# Side-chain swaps in a minibinder for a heme NO-binding domain

The target is a heme NO-binding domain-containing protein from Haliscomenobacter sp.

Target sequence: MKGIIFTHFFEMVETEFGDETVEILIDSTETSTKGVYTSAGNYPPQDIFNLVTSLSQISQLPQAALYRHFGKYLFAGLYSNYSIFPPKALKNSFSFLDSLNDYIHSDVYKLYPDAELPHFSTQYRDEQKMVLVYQSNRRMSDLAFGLIEGCLAHFGEKASIEVEFLKEDGSEVLFTIKLNSGEN

Starting minibinder: MDPNMTPIEKFVARLKARFAALSPEEKAERLRRIREIRERIRRGREEREGLSGPQKRAAYAAW

Folding the sequences together gives this model.
């Protein structure tokens, strides 16, 4: 897992949970680095799992809620790096999510051929509904949910998001996104 | 306490109350450690902003 994920995580915790919470996390969490990460570095995914577990214990918030919250936070960083996309890819959440899947797979594998990447495949899309399948061995579908929520919020769109586990272990999850309810 | 507080806001309020109850010596030590952590986070942000566009895109995708 790239260090940029960890530097954003600690930034989020500082901003939203406070500096003291960051100190407690570093002191109470078993990690490969004792809380020292560089954005360009590569670290065991277990470190983020341990950090979120500790934050959940300290704050008494469910891990799913913390991953969703982090996903919303992480979206801003993700989006700011896609400013080179065509204007049509930046029109709305569905256009961005479609373009994200294409750009992630082509550019990342050229630079990082052994990367373990989340896979997003569009199963269906119209003006009001999108169906995405999330696939990853890291099983971080709650973070993916938060990224989708962050995307919708960025474009000022309201939607319902339904989740179906296609595999019990969470390695394959279907998201159904329905833009702000018209009736029914 | 505000009854409309989010769960995160309630947690932060409890943590601030615990900090306020520390002795002056304990507060001084906590503030020193907090300043070190804040500086580390700032450096991490600067390093992140120094990555190339392709490096950042690849890094954000590898979660």
């Amino acid at each position: 897992m790239k260090g940029i994920i960890f530097t954003h995580f600690f930034e989020m915790v500082e901003t939203e949970f406070g500096d003291e919470t960051v100190e407690i996390l570093i002191d109470s969490t078993e990690t490969s680095t004792k809380g020292v990460y560089t954005s360009a570095g590569n670290y065991p995914p277990q470190d983020i799992f341990n950090l979120v577990t500790s934050l959940s214990q300290i704050s008494q918030l469910p891990q799913a809620a913390l991953y969703r919250h982090f996903g919303k936070y992480l979206f801003a960083g993700l989006y700011s790096n896609y400013s080179i996309f065509p204007p049509k890819a930046l029109k709305n959440s569905f256009s961005f999510l479609d373009s994200l899947n294409d750009y992630i797979h082509s550019d990342v594998y050229k630079l990082y051929p052994d990367a373990e990447l989340p896979h997003f495949s569009t199963q269906y899309r119209d003006e009001q509904k999108m169906v995405l399948v999330y696939q990853s061995n890291r099983r971080m579908s709650d973070l993916a949910f938060g990224l989708i929520e962050g995307c919708l919020a960025h474009f000022g769109e309201k939607a319902s998001i339904e989740v179906e586990f296609l595999k019990e272990d969470g390695s394959e999850v279907l998201f159904t996104i329905k833009l702000n309810s018209g009736e029914n | 306490m505000d009854p409309n507080m989010t769960p995160i806001e309630k947690f932060v309020a409890r943590l601030k109350a615990r900090f306020a109850a520390l002795s002056p010596e304990e507060k001084a030590e906590r503030l020193r450690r907090i300043r070190e952590i804040r500086e580390r986070i700032r450096r991490g942000r600067e390093e992140r902003e120094g990555l190339s566009g392709p490096q950042k895109r690849a890094a954000y995708a590898a979660w």

All structures and binding outcomes here are computed predictions, not measurements.

## Round 1

Q: Would the binder variant I41K/A59L/Y60W outcompete the starting design for the target?

A: No, it is predicted to lose badly, so the start remains the running best. Binder I41 lies against target F10, E11, E14 and V22, A59 against K2 and I4, and Y60 among I4, L74 and L78, hydrogen-bonding to H8. The variant has no reliable placement. Added charge or bulk could disturb these sites, but no single swap can be blamed.

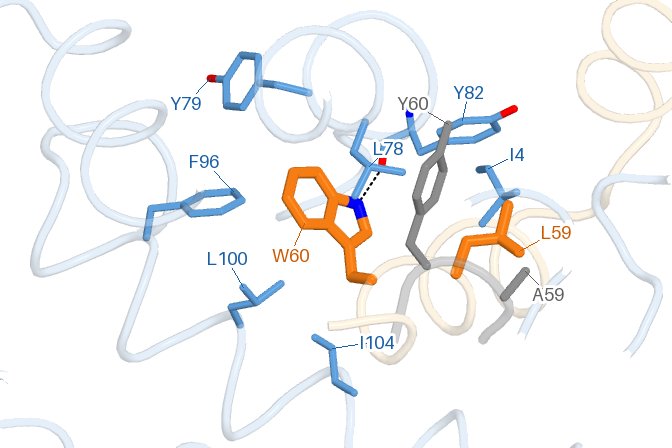
Y60W and A59L near target I4, L78 and I104, with old side chains gray, new ones orange and target residues blue. Here and below, any dashes link polar atoms that lie close in one sampled model; a bond that most other predictions lack is treated as absent in the text.

## Round 2

Q: What is the predicted effect of A61G on binding?

A: Neutral, and the swap is not kept. In the binder's third helix, A61 touches target I104 and V108, which glycine only grazes. Binder A58 gains contact with target L111, perhaps offsetting the lost methyl group.

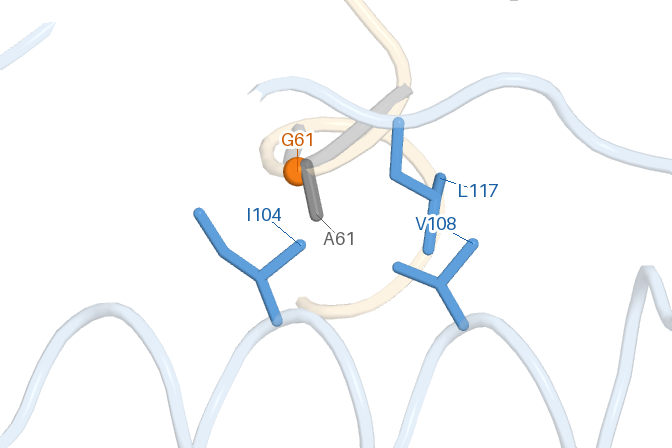
A61G beside target I104, V108 and L117.

## Round 3

Q: True or false: relative to the running best, R48T/A59E would favor binding.

A: False; it is predicted to disfavor binding and is dropped. Binder R48, in the second helix, hydrogen-bonds to target T7 and H8 and forms a salt bridge with E11. Threonine lacks that reach and charge, while glutamate might crowd target K2 and I4. Either could matter, as the variant's position is uncertain.

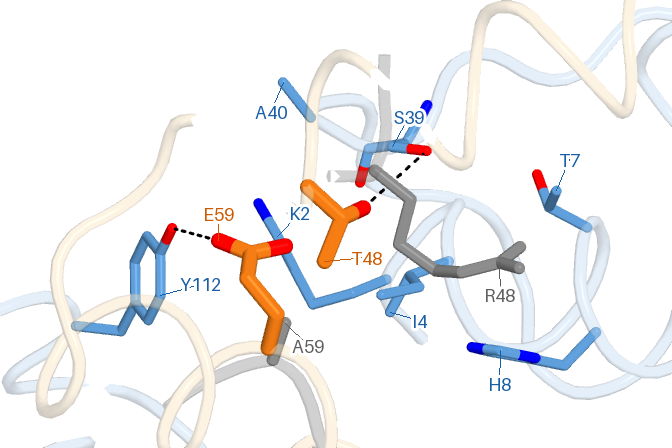
R48T and A59E near target K2, I4, T7 and H8.

## Round 4

Q: Is A59G a good idea or a bad idea for binding?

A: A good idea: predicted affinity rises, making this the running best. Glycine only brushes target K2 and I4, where alanine made firmer contact. However, binder L51 and K56 now reach target I4, and R57 reaches N81, though W63 loses a backbone hydrogen bond to R138. Removing the methyl may let the neighbors settle closer.

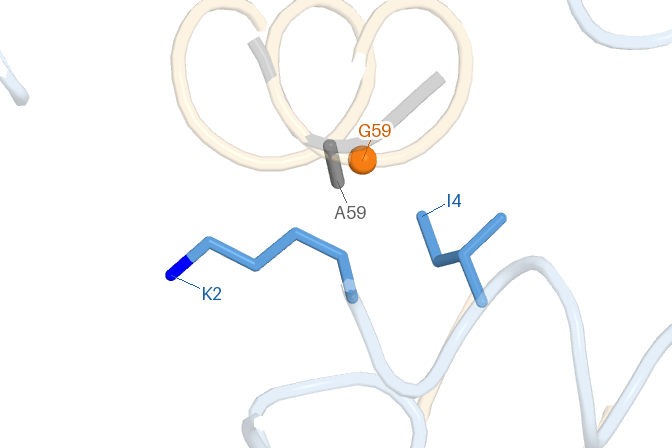
A59G beside target K2 and I4.

## Round 5

Q: Will the target be bound less tightly after I8Y/W63D?

A: Yes, far less tightly by prediction, so both are discarded. Binder I8, in the first helix, meets target F17. The terminal W63 fills a largely hydrophobic pocket including target I5, F120, Y134, M140 and L143. No dependable complex emerges. Burying aspartate there would probably be costly, though the tyrosine may also contribute.

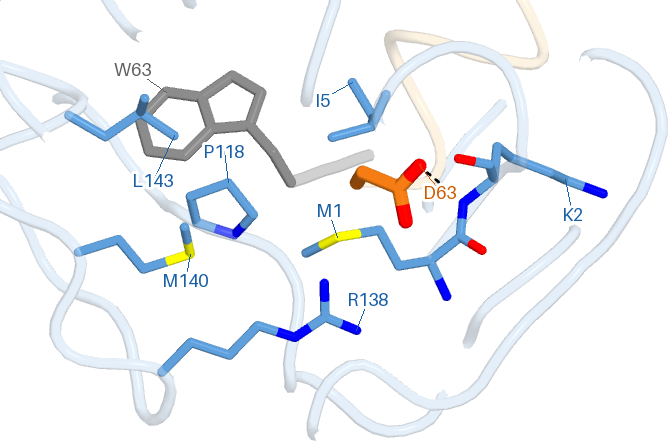
W63D near target I5, P118, M140 and L143.

## Round 6

Q: Would I8R/R33K/G59R outcompete the running best?

A: No, it is predicted to fall far behind and is set aside. Binder R8 still touches target F17 and adds a hydrogen bond to the E16 backbone. K33 preserves the salt bridges to target E23 and D27. R59 hydrogen-bonds to target S39, but binder R48 and L51 lose contact with that serine, and L51 also leaves I4. The bulk at 59 may displace them, although the charge at 8 is another suspect.

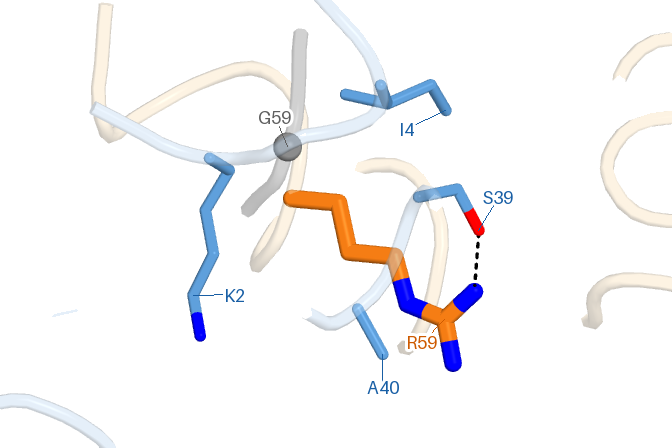
G59R near target K2, I4, S39 and A40.

## Round 7

Q: What is the predicted effect of R38Y/I41V/Q55I?

A: Negative, strongly so; none is retained. Tyrosine cannot replace binder R38's salt bridge to target D19, and valine offers less surface than I41 to target F10 and V22. Binder Q55 only skims target I4 and Y112. With no trustworthy arrangement for the variant, the cause stays open.

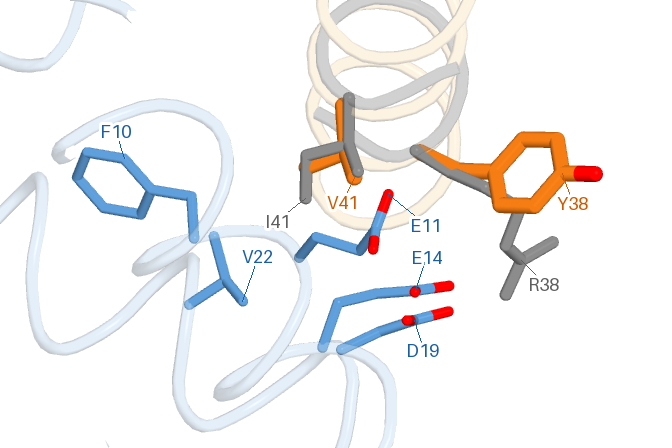
I41V and R38Y near target F10, E14, D19 and V22.

## Round 8

Q: True or false: relative to the running best, I37A/A58E/A62S would favor binding.

A: True, according to the prediction, and all three join A59G in the running best. Binder E58 trades contact with target V108 for K2, a complementary charge, while staying against Y112. S62 adds contact with target M1 and a hydrogen bond to the K2 backbone. A37 gives up target V22 and I26 but keeps E23. A better fit at the target's N-terminus may explain the gain, though no swap is tested alone.

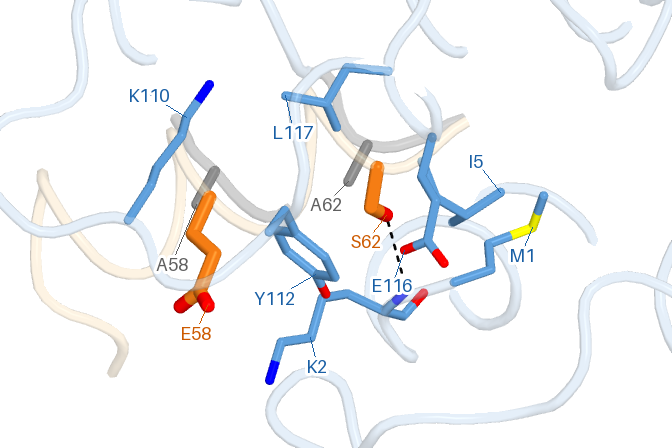
A62S and A58E near target M1, K2 and Y112.

## Round 9

Q: R18K: good idea or bad idea for binding?

A: Neither, really. Predicted binding holds steady, and R18 stays. Neither residue makes lasting target contact from this first-helix position, and both are positive. Elsewhere, binder E58 shifts from target Y112 to L111.

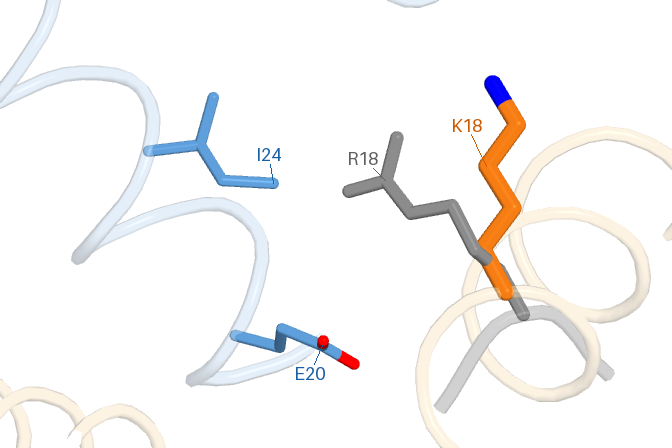
R18K with target E20 and I24.

## Round 10

Q: Will the target be bound less tightly after I8S?

A: Yes, the predicted loss is large, and the swap is rejected. Binder I8 rests against target F17 and H69, whereas the serine variant cannot be placed with confidence. This lone swap suggests that a small polar group cannot replace isoleucine's hydrophobic surface against those rings.

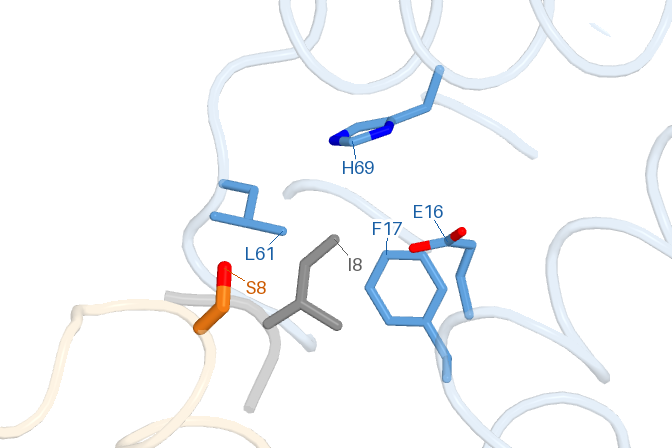
I8S laid onto the earlier design's pose, near target F17, L61 and H69.

## Round 11

Q: Would I8L/R45L/A61S outcompete the running best?

A: No, it is expected to lose heavily and is not adopted. Its binding geometry is unresolved. Leucine keeps binder position 8 hydrophobic but changes the shape offered to target F17 and H69. R45L removes a positive charge near target E11 and E14, and A61S puts a hydroxyl by target I104. Any of these could hurt, so leucine itself is not ruled out.

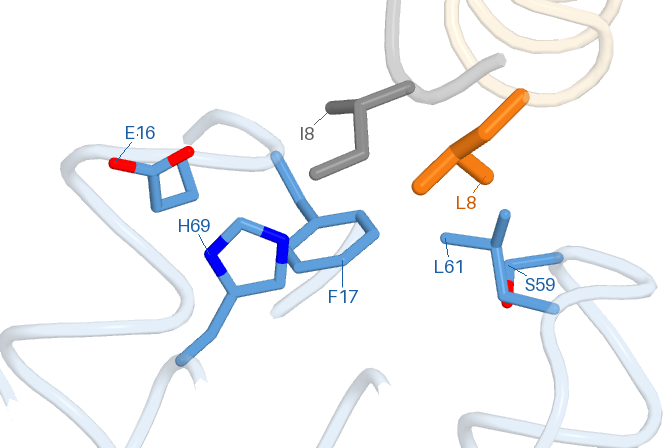
I8L laid onto the earlier design's pose, near target F17, L61 and H69.

## Round 12

Q: How is G50S/S62N predicted to affect binding?

A: Positive, and both enter the running best. Binder N62 stays against target M1 and K2 and reaches L117. It pairs backbone to backbone with K2 and hydrogen-bonds to R138 through its side chain, where S62 used its backbone. Position 50 has no stable target contact either way. The longer amide is a plausible source of the gain, but S50 could affect the binder's own shape.

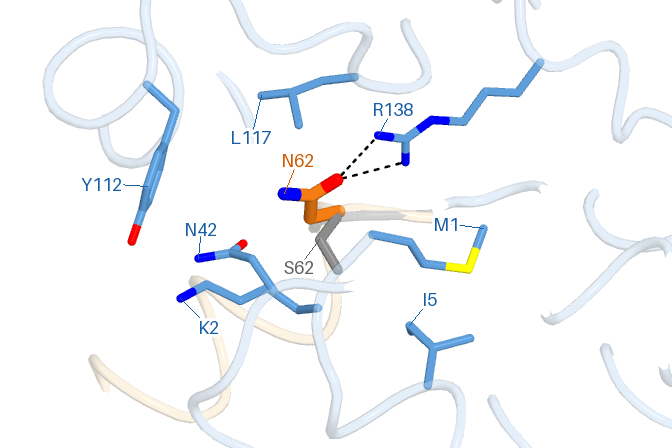
S62N near target M1, K2, L117 and R138.

## Round 13

Q: True or false: relative to the running best, R30Y/R57Y/Y60T would favor binding.

A: False; it is predicted to disfavor binding sharply and is abandoned. Binder R30 forms salt bridges with target E20 and E23, and R57 lies along I84 and Y103. Y60 hydrogen-bonds to target H8 and the G77 backbone. The variant finds no convincing fit, possibly through the combined loss of charge pairing and the Y60 ring.

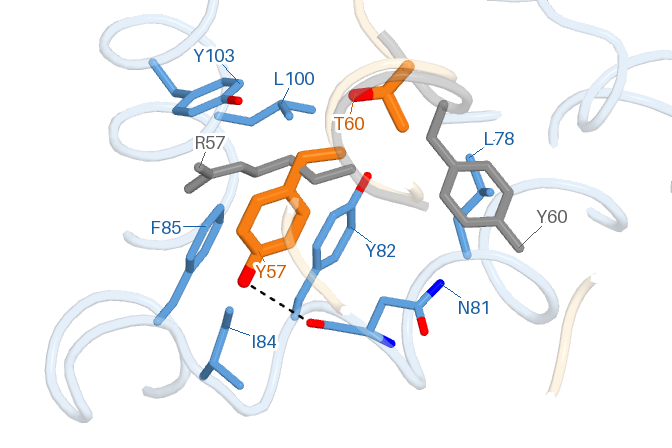
R57Y and Y60T near target L78, N81, I84 and Y103.

## Round 14

Q: Is L15N/E47Q/W63F a good or a bad idea for binding?

A: A bad one: predicted binding drops steeply, and the running best stands. Binder F63 keeps target M140, L143 and L147 but loses I5, P118, F120 and A144, despite new backbone hydrogen bonds. Q47 loses hydrogen bonds to the target's S39 side chain and A40 backbone, while N15 gains one to T21. An underfilled pocket may matter, but the other swaps could share the cost.

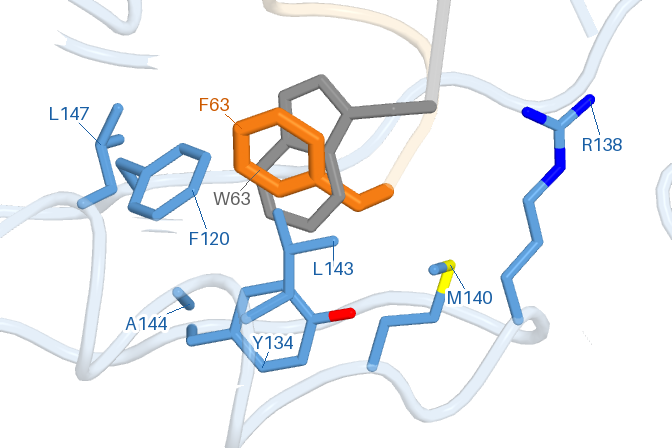
W63F among target F120, Y134, M140, L143 and L147.

## Round 15

Q: Will the target be bound less tightly after R40M/E58I/Y60T?

A: Yes, less tightly in the prediction, so these are left behind. Binder T60 retains only target L78, losing the tyrosine's hydrogen bonds. I58 forfeits the salt bridge to target K2 and the hydrogen bond to Y112. M40 exchanges target V36 for F10. The new hydrophobic contacts apparently fail to repay these losses.

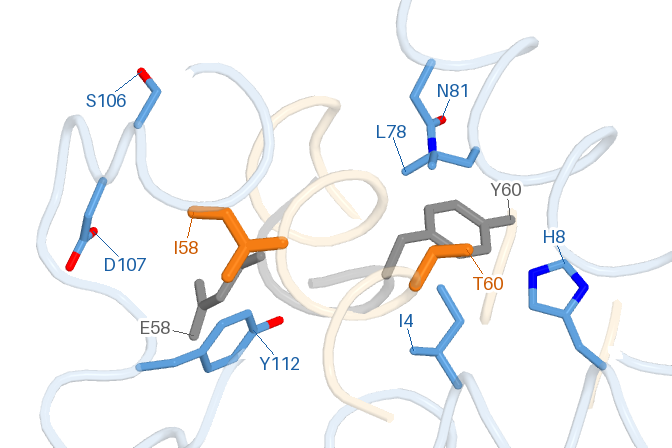
Y60T and E58I near target H8, L78, D107 and Y112.

## Round 16

Q: Would L15N outcompete the running best?

A: No, it would plausibly lose on predicted binding, and L15 stays. This first-helix leucine lightly touches target E20, T21 and I24. Asparagine contacts E20 and hydrogen-bonds to T21, but binder I8 loses target H69, and K56 loses I4. Leucine may help position the helix; the local contacts alone do not explain the decline.

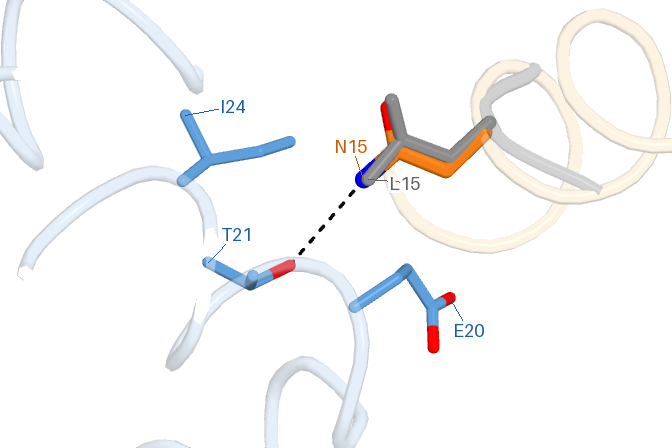
L15N beside target E20, T21 and I24.

## Round 17

Q: What is the predicted effect of F19E/G44K/E47S?

A: Negative, by a wide margin, and the swaps are not kept. Binder G44 and E47 hydrogen-bond to the target loop around S39, and F19 grazes target E20. The variant's placement is unreliable. Lysine might crowd the loop, serine might fall short of it, and glutamate might repel E20.

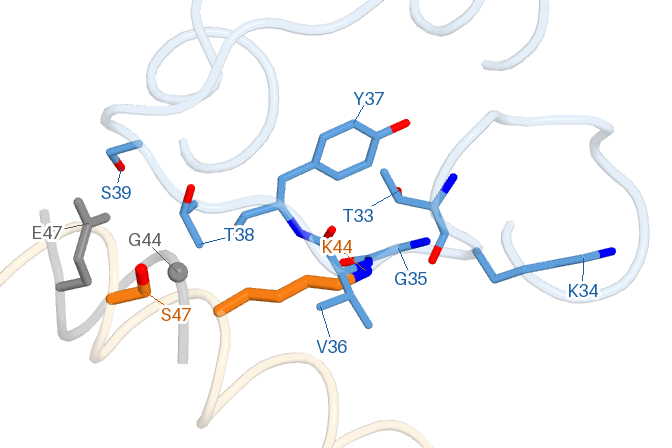
E47S and G44K laid onto the earlier design's pose, near target V36, T38 and S39.

## What the target wants

The overall best is the round 12 design, carrying I37A/G50S/A58E/A59G/A62N relative to the start. Its predicted binding is far better than the start's, with a confidently modelled interface.

Final minibinder: MDPNMTPIEKFVARLKARFAALSPEEKAERLRRIREARERIRRGREERESLSGPQKREGYANW

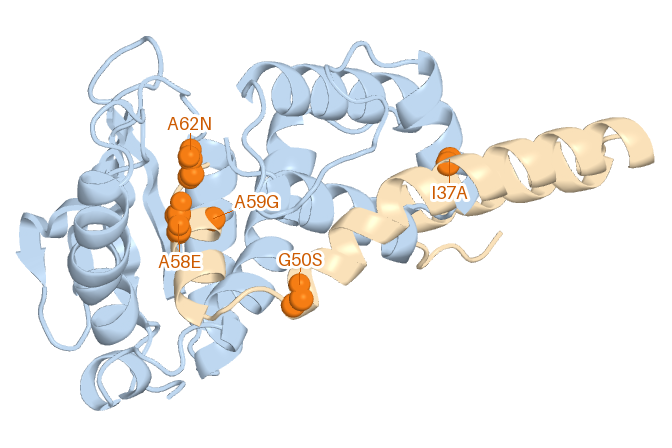
The final complex, with the target pale blue, the binder pale orange and side chains that differ from the start as orange spheres.

At the binder's C-terminal end, the predictions favor large aromatics: W63 in the pocket around target F120, M140 and L143, and Y60 reaching target H8 and G77. Between them and alongside, they favor glycine at 59, glutamate at 58 facing target K2 and Y112, and asparagine at 62 by K2 and R138.

In the first helix, they favor hydrophobic residues, especially I8 against target F17 and H69, along with L15. In the second, the best model pairs binder R30, R33, R38 and R48 with the target's acidic residues, sets I41 against F10 and V22, and holds the S39 loop with G44 and E47.

The predictions argue against serine at binder position 8 and asparagine at 15. More tentatively, since the evidence comes from combined swaps, they disfavor bulk at 59, replacing Y60 or W63, and removing the arginines that face acidic target residues.